Substitutions in a nanobody against a MoaD/ThiS family protein

The target was a MoaD/ThiS family protein from Flavobacteriales: MPTKVLSFGMLSEITGSEFSVSAEDTKALESELFDRFPKLSEIKFAIAVNKKIVHEKTPLSQTDEIALMPPYSGG

The starting nanobody, numbered sequentially along its chain, was: QVQLVESGGGLVQPGGSLRLSCAASGFTFSRYIMNWYRQVPGQGLEWVTSIDTGGTTYYADSVKGRFTVSRDNPKSTVSLQMNSLKPEDTGVYYCMALTYNEDLELHWGQGTQVTVSS

Co-folded model of the target and the binder:
């Protein structure tokens, strides 16, 4: 069941700006991402599901919007 | 009423320079990461550069050494100095404001056309 992912900033140079995943939750998502894009395992990035930052295992559906945000430093 | 308005686009020969500006209103500018993206003919939307709230700059590999991003928080503007322009840089350049300390929030400008052609 494909779910759309948008990658922002420098992450898009690794994954492209938009792609699909078949993961059913955010932990499976991380595994799929690291398998497909090994360089991501070297970068801390944040995951948003439907514009909400998530930190724990979160179920995904094909209608969800997933965003990957790079590790910006800020004041 | 959030608003981002890009300006400074135009027609320039290869090797030339342009300076883009983005004027922001309707939000607390200093709390947002500011970004430039471009829509290149025949390709999707491409990230160009970012400048975060602390002033750290980030560049796509294709523009490093040629482009410089800067921000002026008192004036609520972000600027992009583009030097040594190439035909591949042709596209519509969009300013984008981003924050995700809590919820993801982003706002896009209308875009300004940059054309690099002899």
């Amino acid at each position: 069941m494909p779910t759309k992912v948008l990658s922002f900033g420098m992450l898009s140079e690794i994954t492209g700006s938009e792609f699909s995943v078949s993961a059913e939750d955010t932990k499976a998502l991380e595994s799929e991402l690291f398998d497909r894009f090994p360089k991501l395992s070297e970068i801390k990035f944040a995951i948003a599901v439907n514009k909400k930052i998530v930190h724990e295992k979160t179920p995904l559906s094909q209608t969800d919007e997933i965003a990957l945000m790079p590790p910006y430093s800020g004041g | 009423q959030v608003q981002l308005v890009e300006s400074g686009g135009g027609l320039v020969q290869p090797g030339g320079s342009l300076r883009l500006s983005c004027a922001a209103s309707g939000f607390t500018f200093s709390r947002y990461i500011m970004n430039w993206y471009r829509q290149v003919p025949g390709q999707g939307l491409e990230w160009v550069t970012s400048i975060d709230t602390g002033g750290t700059t980030y560049y796509a590999d294709s523009v490093k050494g040629r482009f410089t991003v800067s921000r002026d928080n008192p004036k609520s503007t972000v600027s992009l100095q583009m030097n040594s322009l190439k035909p591949e840089d042709t596209g519509v350049y969009y300013c984008m404001a981003l924050t995700y300390n809590e919820d993801l929030e982003l706002h896009w400008g209308q875009g300004t056309q940059v054309t690099v052609s002899s």

Every structure and binding outcome here was computed, not measured.

When the binder took on Tyr100→Trp in CDR3, its predicted engagement with the target was impaired. Tyrosine had packed against target Ile53, Met69 and Tyr72 and hydrogen-bonded to the Pro70 backbone. Tryptophan reached target Ala46 but gave up Tyr72 and the bond, apparently a poor trade in this setting. The starting design remained the current lead.

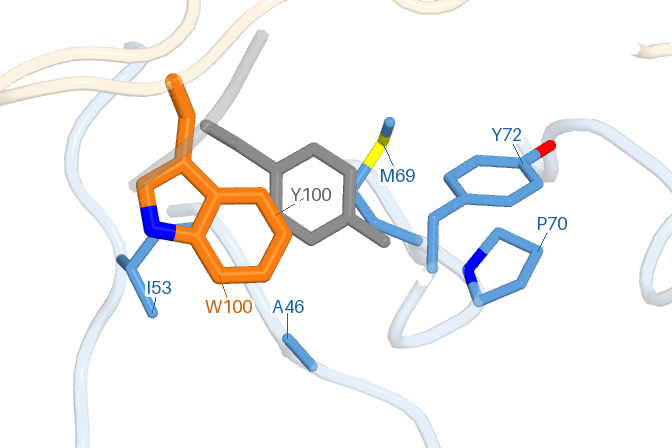
Tyr100→Trp near target Ile53, Met69, Pro70 and Tyr72, with the old side chain gray, the new one orange and target residues blue. Here and below, any dashes link polar atoms that lie close in one sampled model; the text follows the consensus of the predictions, so the two can differ.

For Asp52→Gly/Thr56→Ser in CDR2, the prediction was a loss of affinity. Both original residues had hydrogen-bonded to target Ser73. Glycine only grazed target Tyr72 and serine made no lasting contact, so the pair probably loosened the hold on the target's tail.

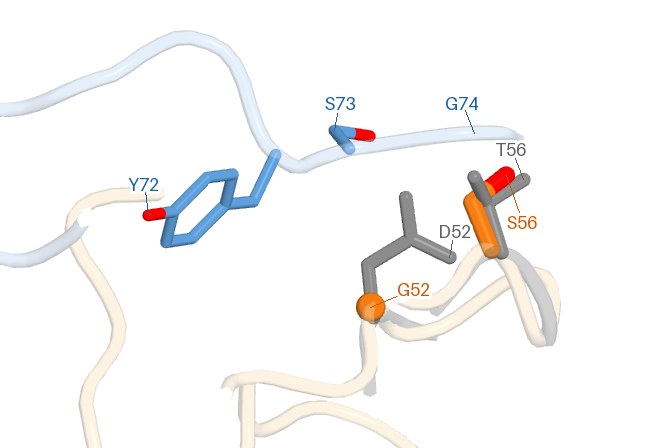
Asp52→Gly/Thr56→Ser beside target Tyr72, Ser73 and Gly74.

The model suggested that Leu106→Tyr in CDR3 left affinity higher than before. Both side chains lay against target Phe8, but an aromatic ring may have fitted this strand residue better. Binder Leu98 also reached Phe8, while binder Tyr100 exchanged target Ile53 for Gly75. This candidate became the current lead.

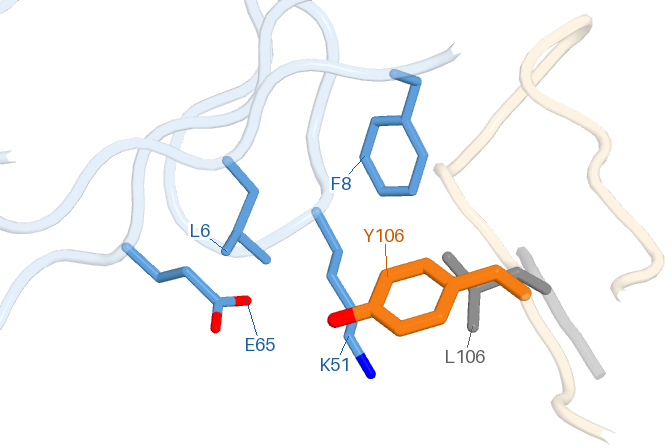
Leu106→Tyr with target Leu6, Phe8, Lys51 and Glu65.

Set against the current lead, Thr53→Ser/Tyr100→Gln had inferior predicted binding. Serine lost threonine's contact with target Gly74. Glutamine gave up target Met69, Pro70 and Gly75, plausibly because a flexible polar chain covered that nonpolar surface poorly.

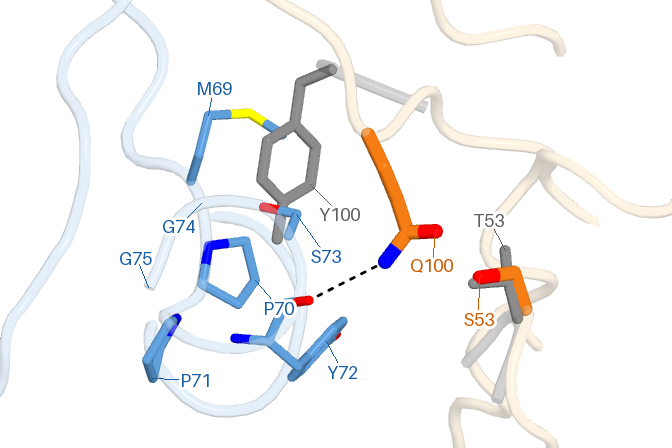
Thr53→Ser/Tyr100→Gln near target Met69 through Gly75.

Benchmarked against the current lead, Ser50→Asp/Leu104→Phe ranked lower for predicted binding. In CDR2, aspartate kept serine's hydrogen bond to target Tyr72. In CDR3, phenylalanine kept leucine's contacts and added target Phe8 and Ala67. These contacts did not explain the decline, though burying a charge or crowding the site might have.

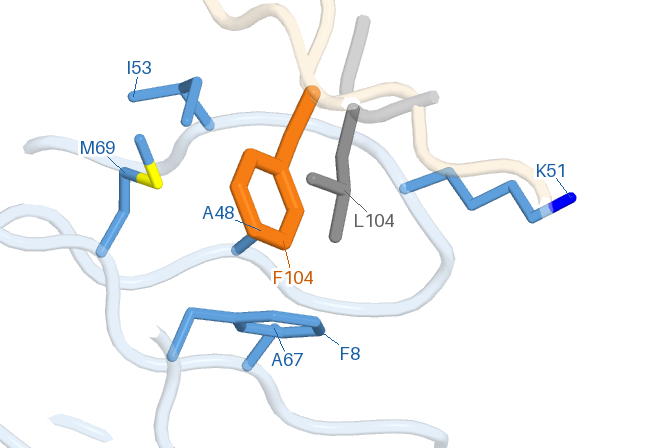
Leu104→Phe among target Phe8, Ala48, Lys51, Ala67 and Met69.

With Met96→Leu/Leu98→Pro in CDR3, engagement was expected to be severely impaired. Both original side chains had rested on target Phe8, and the candidate could not be placed reliably on the target. Proline restricts the backbone and may have distorted the loop, but its effect was not isolated.

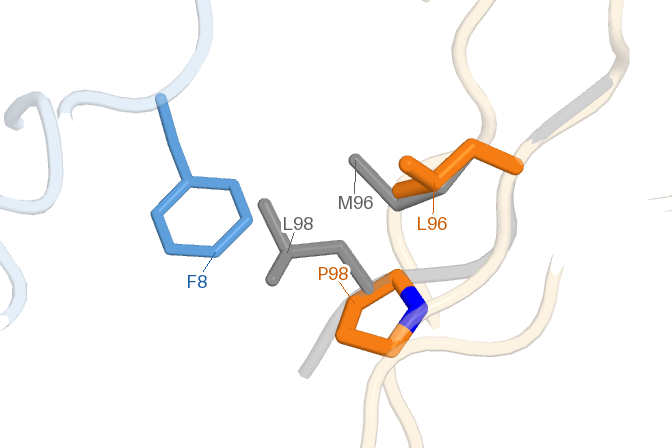
Met96→Leu/Leu98→Pro, overlaid on the current lead's pose, beside target Phe8.

Met96→Ala/Asp103→Ser brought a large predicted loss of affinity. Alanine no longer reached target Phe8, and serine could not maintain aspartate's salt bridge to target Lys52. CDR3 thus lost a hydrophobic contact and a charge pair together, and either could have mattered.

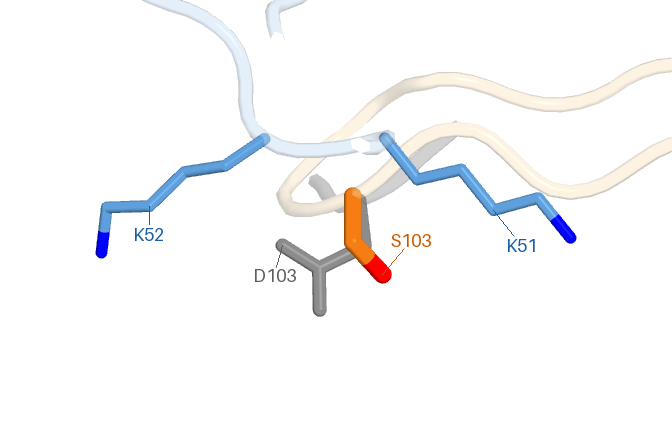
Asp103→Ser beside target Lys51 and Lys52.

The model put affinity much lower after Leu98→Tyr/Tyr100→Val. The new Tyr98 kept target Phe8, reached Met69 and Pro70, and took over the bond to the Pro70 backbone. Valine touched only target Met69 and Pro71, while binder Ser50 lost its bond to target Tyr72. A ring at 98 apparently could not replace one at 100.

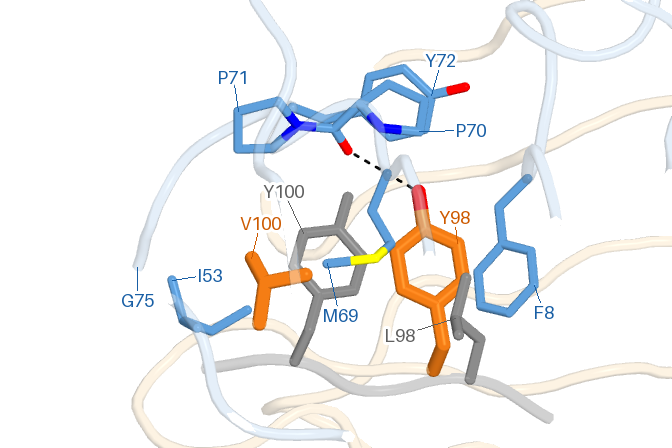
Leu98→Tyr/Tyr100→Val with target Phe8, Met69, Pro70 and Pro71.

Compared with the current lead, Asp52→Asn/Leu104→Trp was far inferior in modelled binding. Asparagine bonded to the backbone of target Pro71 and Gly74 instead of Ser73. Tryptophan gained target Phe8, Glu65 and Ala67 but left Ala48, and binder Ser50 parted from target Tyr72. The bulky ring may have disturbed the fit.

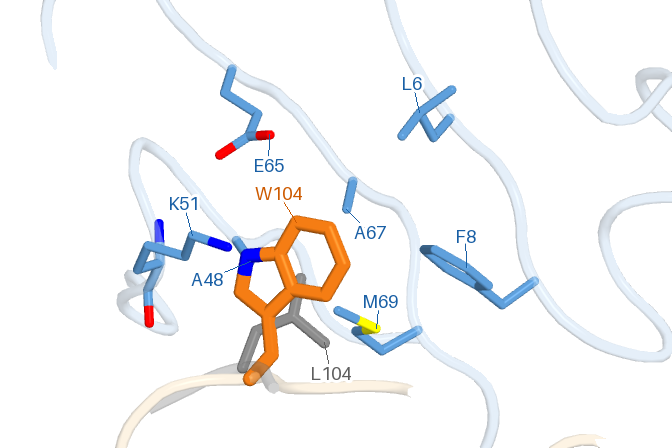
Leu104→Trp among target Phe8, Ala48, Lys51, Glu65, Ala67 and Met69.

Leu98→Phe/Tyr100→Ile ranked far below the current lead for predicted binding. Phenylalanine added target Tyr72 to the Phe8 contact, but isoleucine retained only target Met69, and binder Asp52 let go of target Ser73. Again, moving the ring from 100 to 98 seemed to leave the tail poorly held.

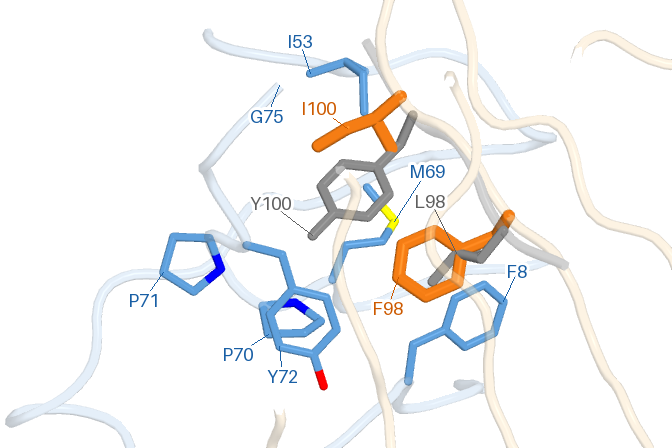
Leu98→Phe/Tyr100→Ile with target Phe8, Met69, Pro70 and Tyr72.

Once the binder carried Asn101→Gly/Tyr106→Ala in CDR3, its predicted engagement was greatly weakened, and no dependable pose emerged. Asparagine had merely brushed target Gly74 and Gly75, whereas tyrosine had covered target Phe8. Removing the ring was a plausible cause, though glycine could also have loosened the loop.

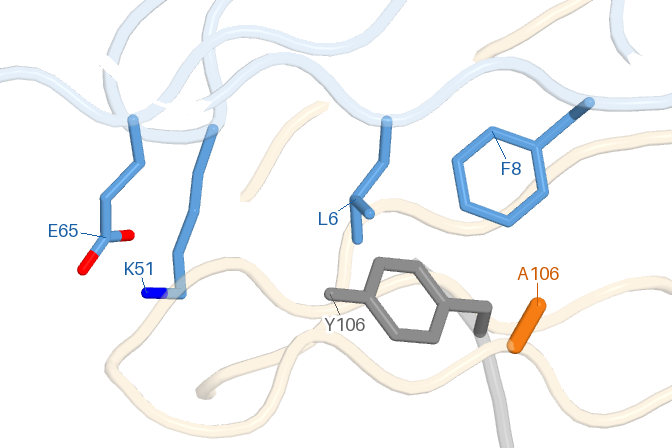
Tyr106→Ala near target Leu6, Phe8, Lys51 and Glu65.

For Thr53→Asn/Tyr58→Leu in CDR2, the computed outcome was a steep loss of affinity. Asparagine lost the contact with target Gly74. Leucine kept target Met10 but lost Tyr72, as did binder Ser50, suggesting that the binder's Tyr58 ring had helped to seat that target residue.

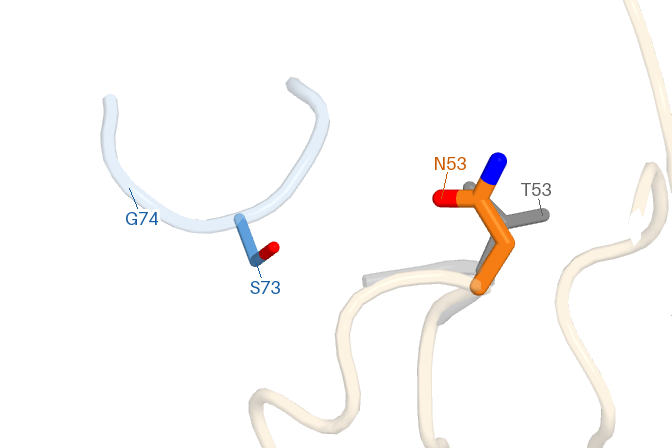
Thr53→Asn beside target Ser73 and Gly74.

The model suggested that Arg31→Ser/Asn101→Gly lowered affinity. Arg31, in CDR1, and Asn101 had only skimmed the target's terminal glycines. Serine made no stable contact, glycine grazed target Ile53, and CDR2 actually gained bonds to target Ser73. The contacts offered no clear explanation.

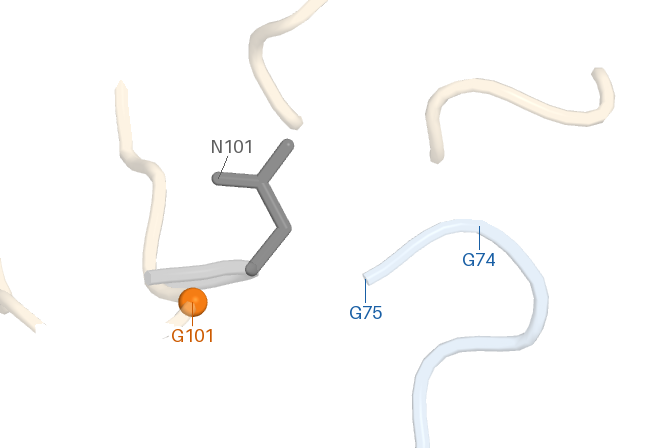
Asn101→Gly beside target Gly74 and Gly75.

Against the current lead, Asp103→Gln showed inferior predicted binding. Neutral glutamine leaned on target Lys51 in place of the salt bridge to Lys52, and a new bond from binder Thr99 to target Gly74 did not compensate. As a lone substitution, it gave the clearest evidence for a negative charge here.

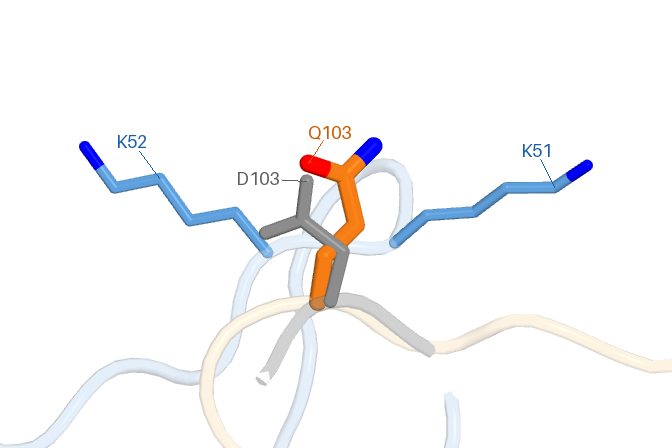
Asp103→Gln beside target Lys51 and Lys52.

Thr99→Val/Tyr106→Trp ranked below the current lead in predicted binding. Valine lost threonine's faint contact with target Gly74, while tryptophan kept target Phe8 and added Lys51. CDR3 gained contacts with target Ile53 and Met69, but CDR2 lost some with Tyr72 and Gly74, perhaps the greater cost.

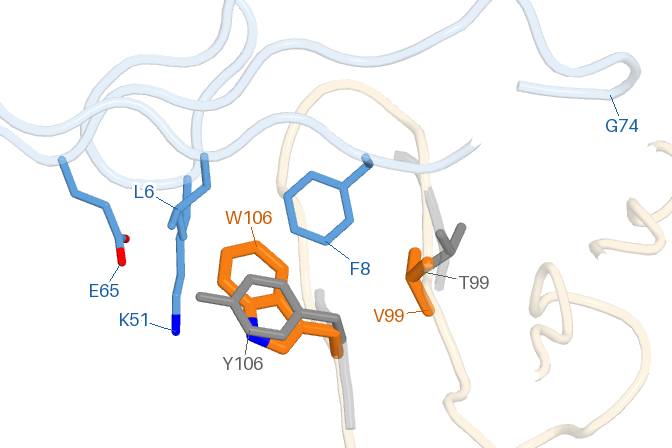
Thr99→Val/Tyr106→Trp with target Phe8, Lys51 and Gly74.

With Ile33→Tyr/Asn101→Gly, engagement was predicted to be sharply impaired. In CDR1, isoleucine had touched target Tyr72 and Gly74, whereas tyrosine kept only Tyr72. Gly101 again drifted toward target Ile53. The ring may have been too large beside the tail, though glycine could have shared the blame.

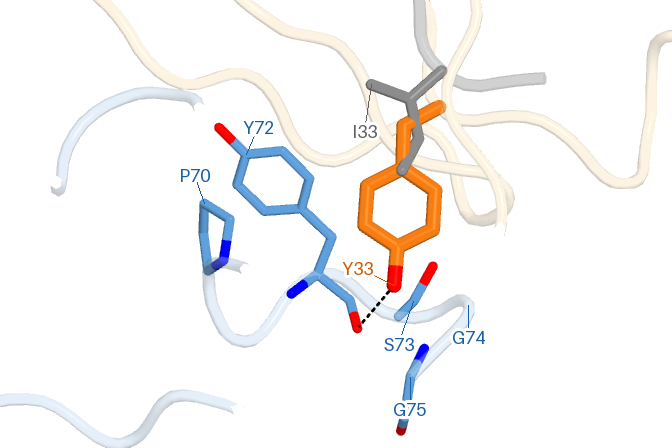
Ile33→Tyr near target Tyr72, Ser73 and Gly74.

For Tyr100→Trp/Asn101→Thr, the prediction was a gain of affinity. Tryptophan lost tyrosine's backbone bond but kept target Met69, Pro70 and Gly75 and added Ile53. Threonine, like asparagine, only brushed the terminal glycines, while binder Thr99 bonded to the target Gly74 backbone. Tryptophan alone had fared worse in the starting design, so its value probably depended on Thr101, Tyr106 or both, unless threonine supplied the gain itself. Both substitutions entered the current lead.

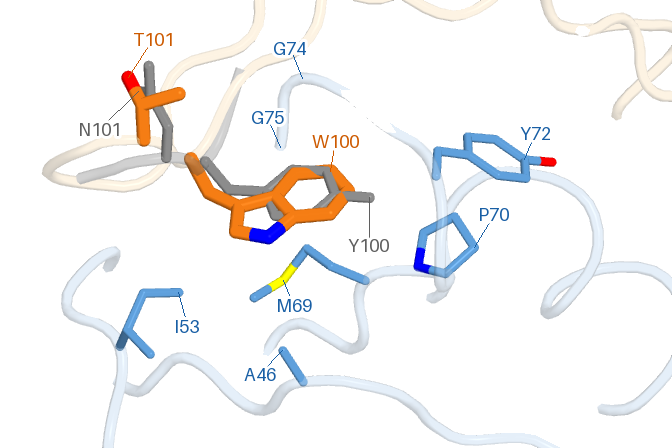
Tyr100→Trp/Asn101→Thr with target Ile53, Met69, Pro70, Gly74 and Gly75.

The model left affinity far lower after Arg31→His/Tyr106→Lys. Histidine grazed target Tyr72 rather than Gly74. Lysine kept target Phe8 but lost Lys51, whose like charge may have repelled it. The binder also shifted position, and its Ile33 lost target Ser73 and Gly74.

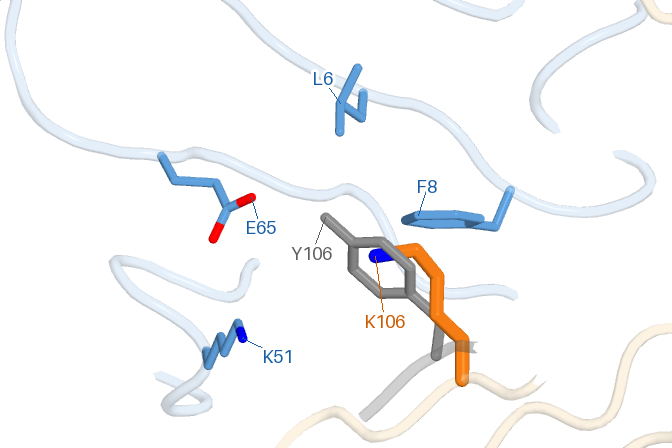
Tyr106→Lys near target Phe8, Lys51 and Glu65.

Set against the current lead, Asn35→Glu/Leu98→Ile had superior predicted binding. In CDR1, asparagine had hardly touched target Tyr72, whereas the longer glutamate hydrogen-bonded to the target Gly9 backbone. Isoleucine preserved the Phe8 contact, and binder Ser50 regained a bond to target Tyr72 lost when Trp100 and Thr101 came in. The added bonds may have helped, although neither substitution was tested alone. Both were kept.

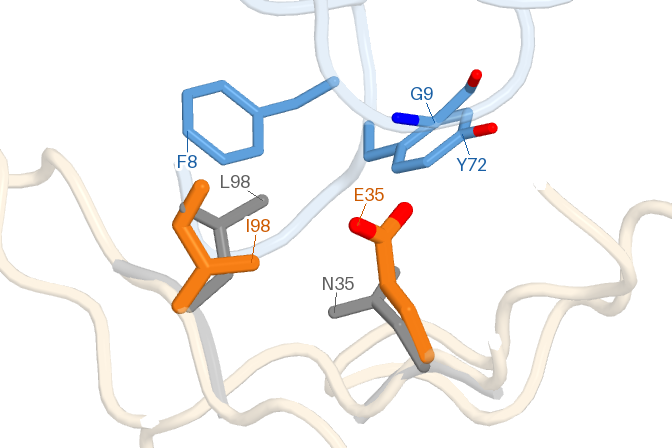
Asn35→Glu/Leu98→Ile with target Phe8, Gly9 and Tyr72.

The best design overall carried Asn35→Glu/Leu98→Ile/Tyr100→Trp/Asn101→Thr/Leu106→Tyr. It had a confidently modelled interface and ranked far above the start for predicted binding.

Its sequence was: QVQLVESGGGLVQPGGSLRLSCAASGFTFSRYIMEWYRQVPGQGLEWVTSIDTGGTTYYADSVKGRFTVSRDNPKSTVSLQMNSLKPEDTGVYYCMAITWTEDLEYHWGQGTQVTVSS

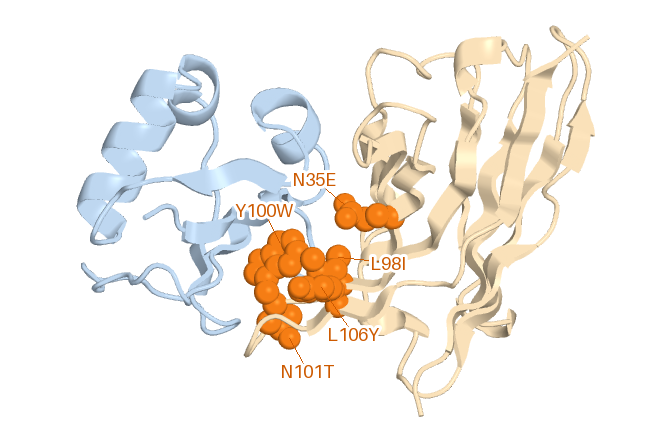
The final complex, with the target pale blue, the binder pale orange and side chains that differ from the start as orange spheres.

Overall, the predictions favored hydrophobic cover for target Phe8 from binder Met96, Ile98 and Tyr106, and a large aromatic at binder 100 over target Ile53, Met69 and Pro70. They also favored an acid at binder 103 facing target Lys52, and a moderately sized leucine at 104 against target Ala48, Lys51 and Met69.

The target's Tyr72–Gly75 tail was best served by packing from binder Ile33 and Tyr58 and hydrogen bonds from the compact polar Ser50, Asp52, Thr53 and Thr99. Binder Glu35 and Tyr37 bonded to the target Gly9 backbone, while framework Trp47, never varied, covered target Gly9, Met10 and Glu13.

The predictions disfavored neutralizing binder 103. With less certainty, because these changes came in pairs, they also disfavored nonaromatic residues at 100, rings at 33, 98 or 104, proline at 98, glycine at 101, alanine, lysine or tryptophan at 106, and trimming the CDR2 side chains that held the tail.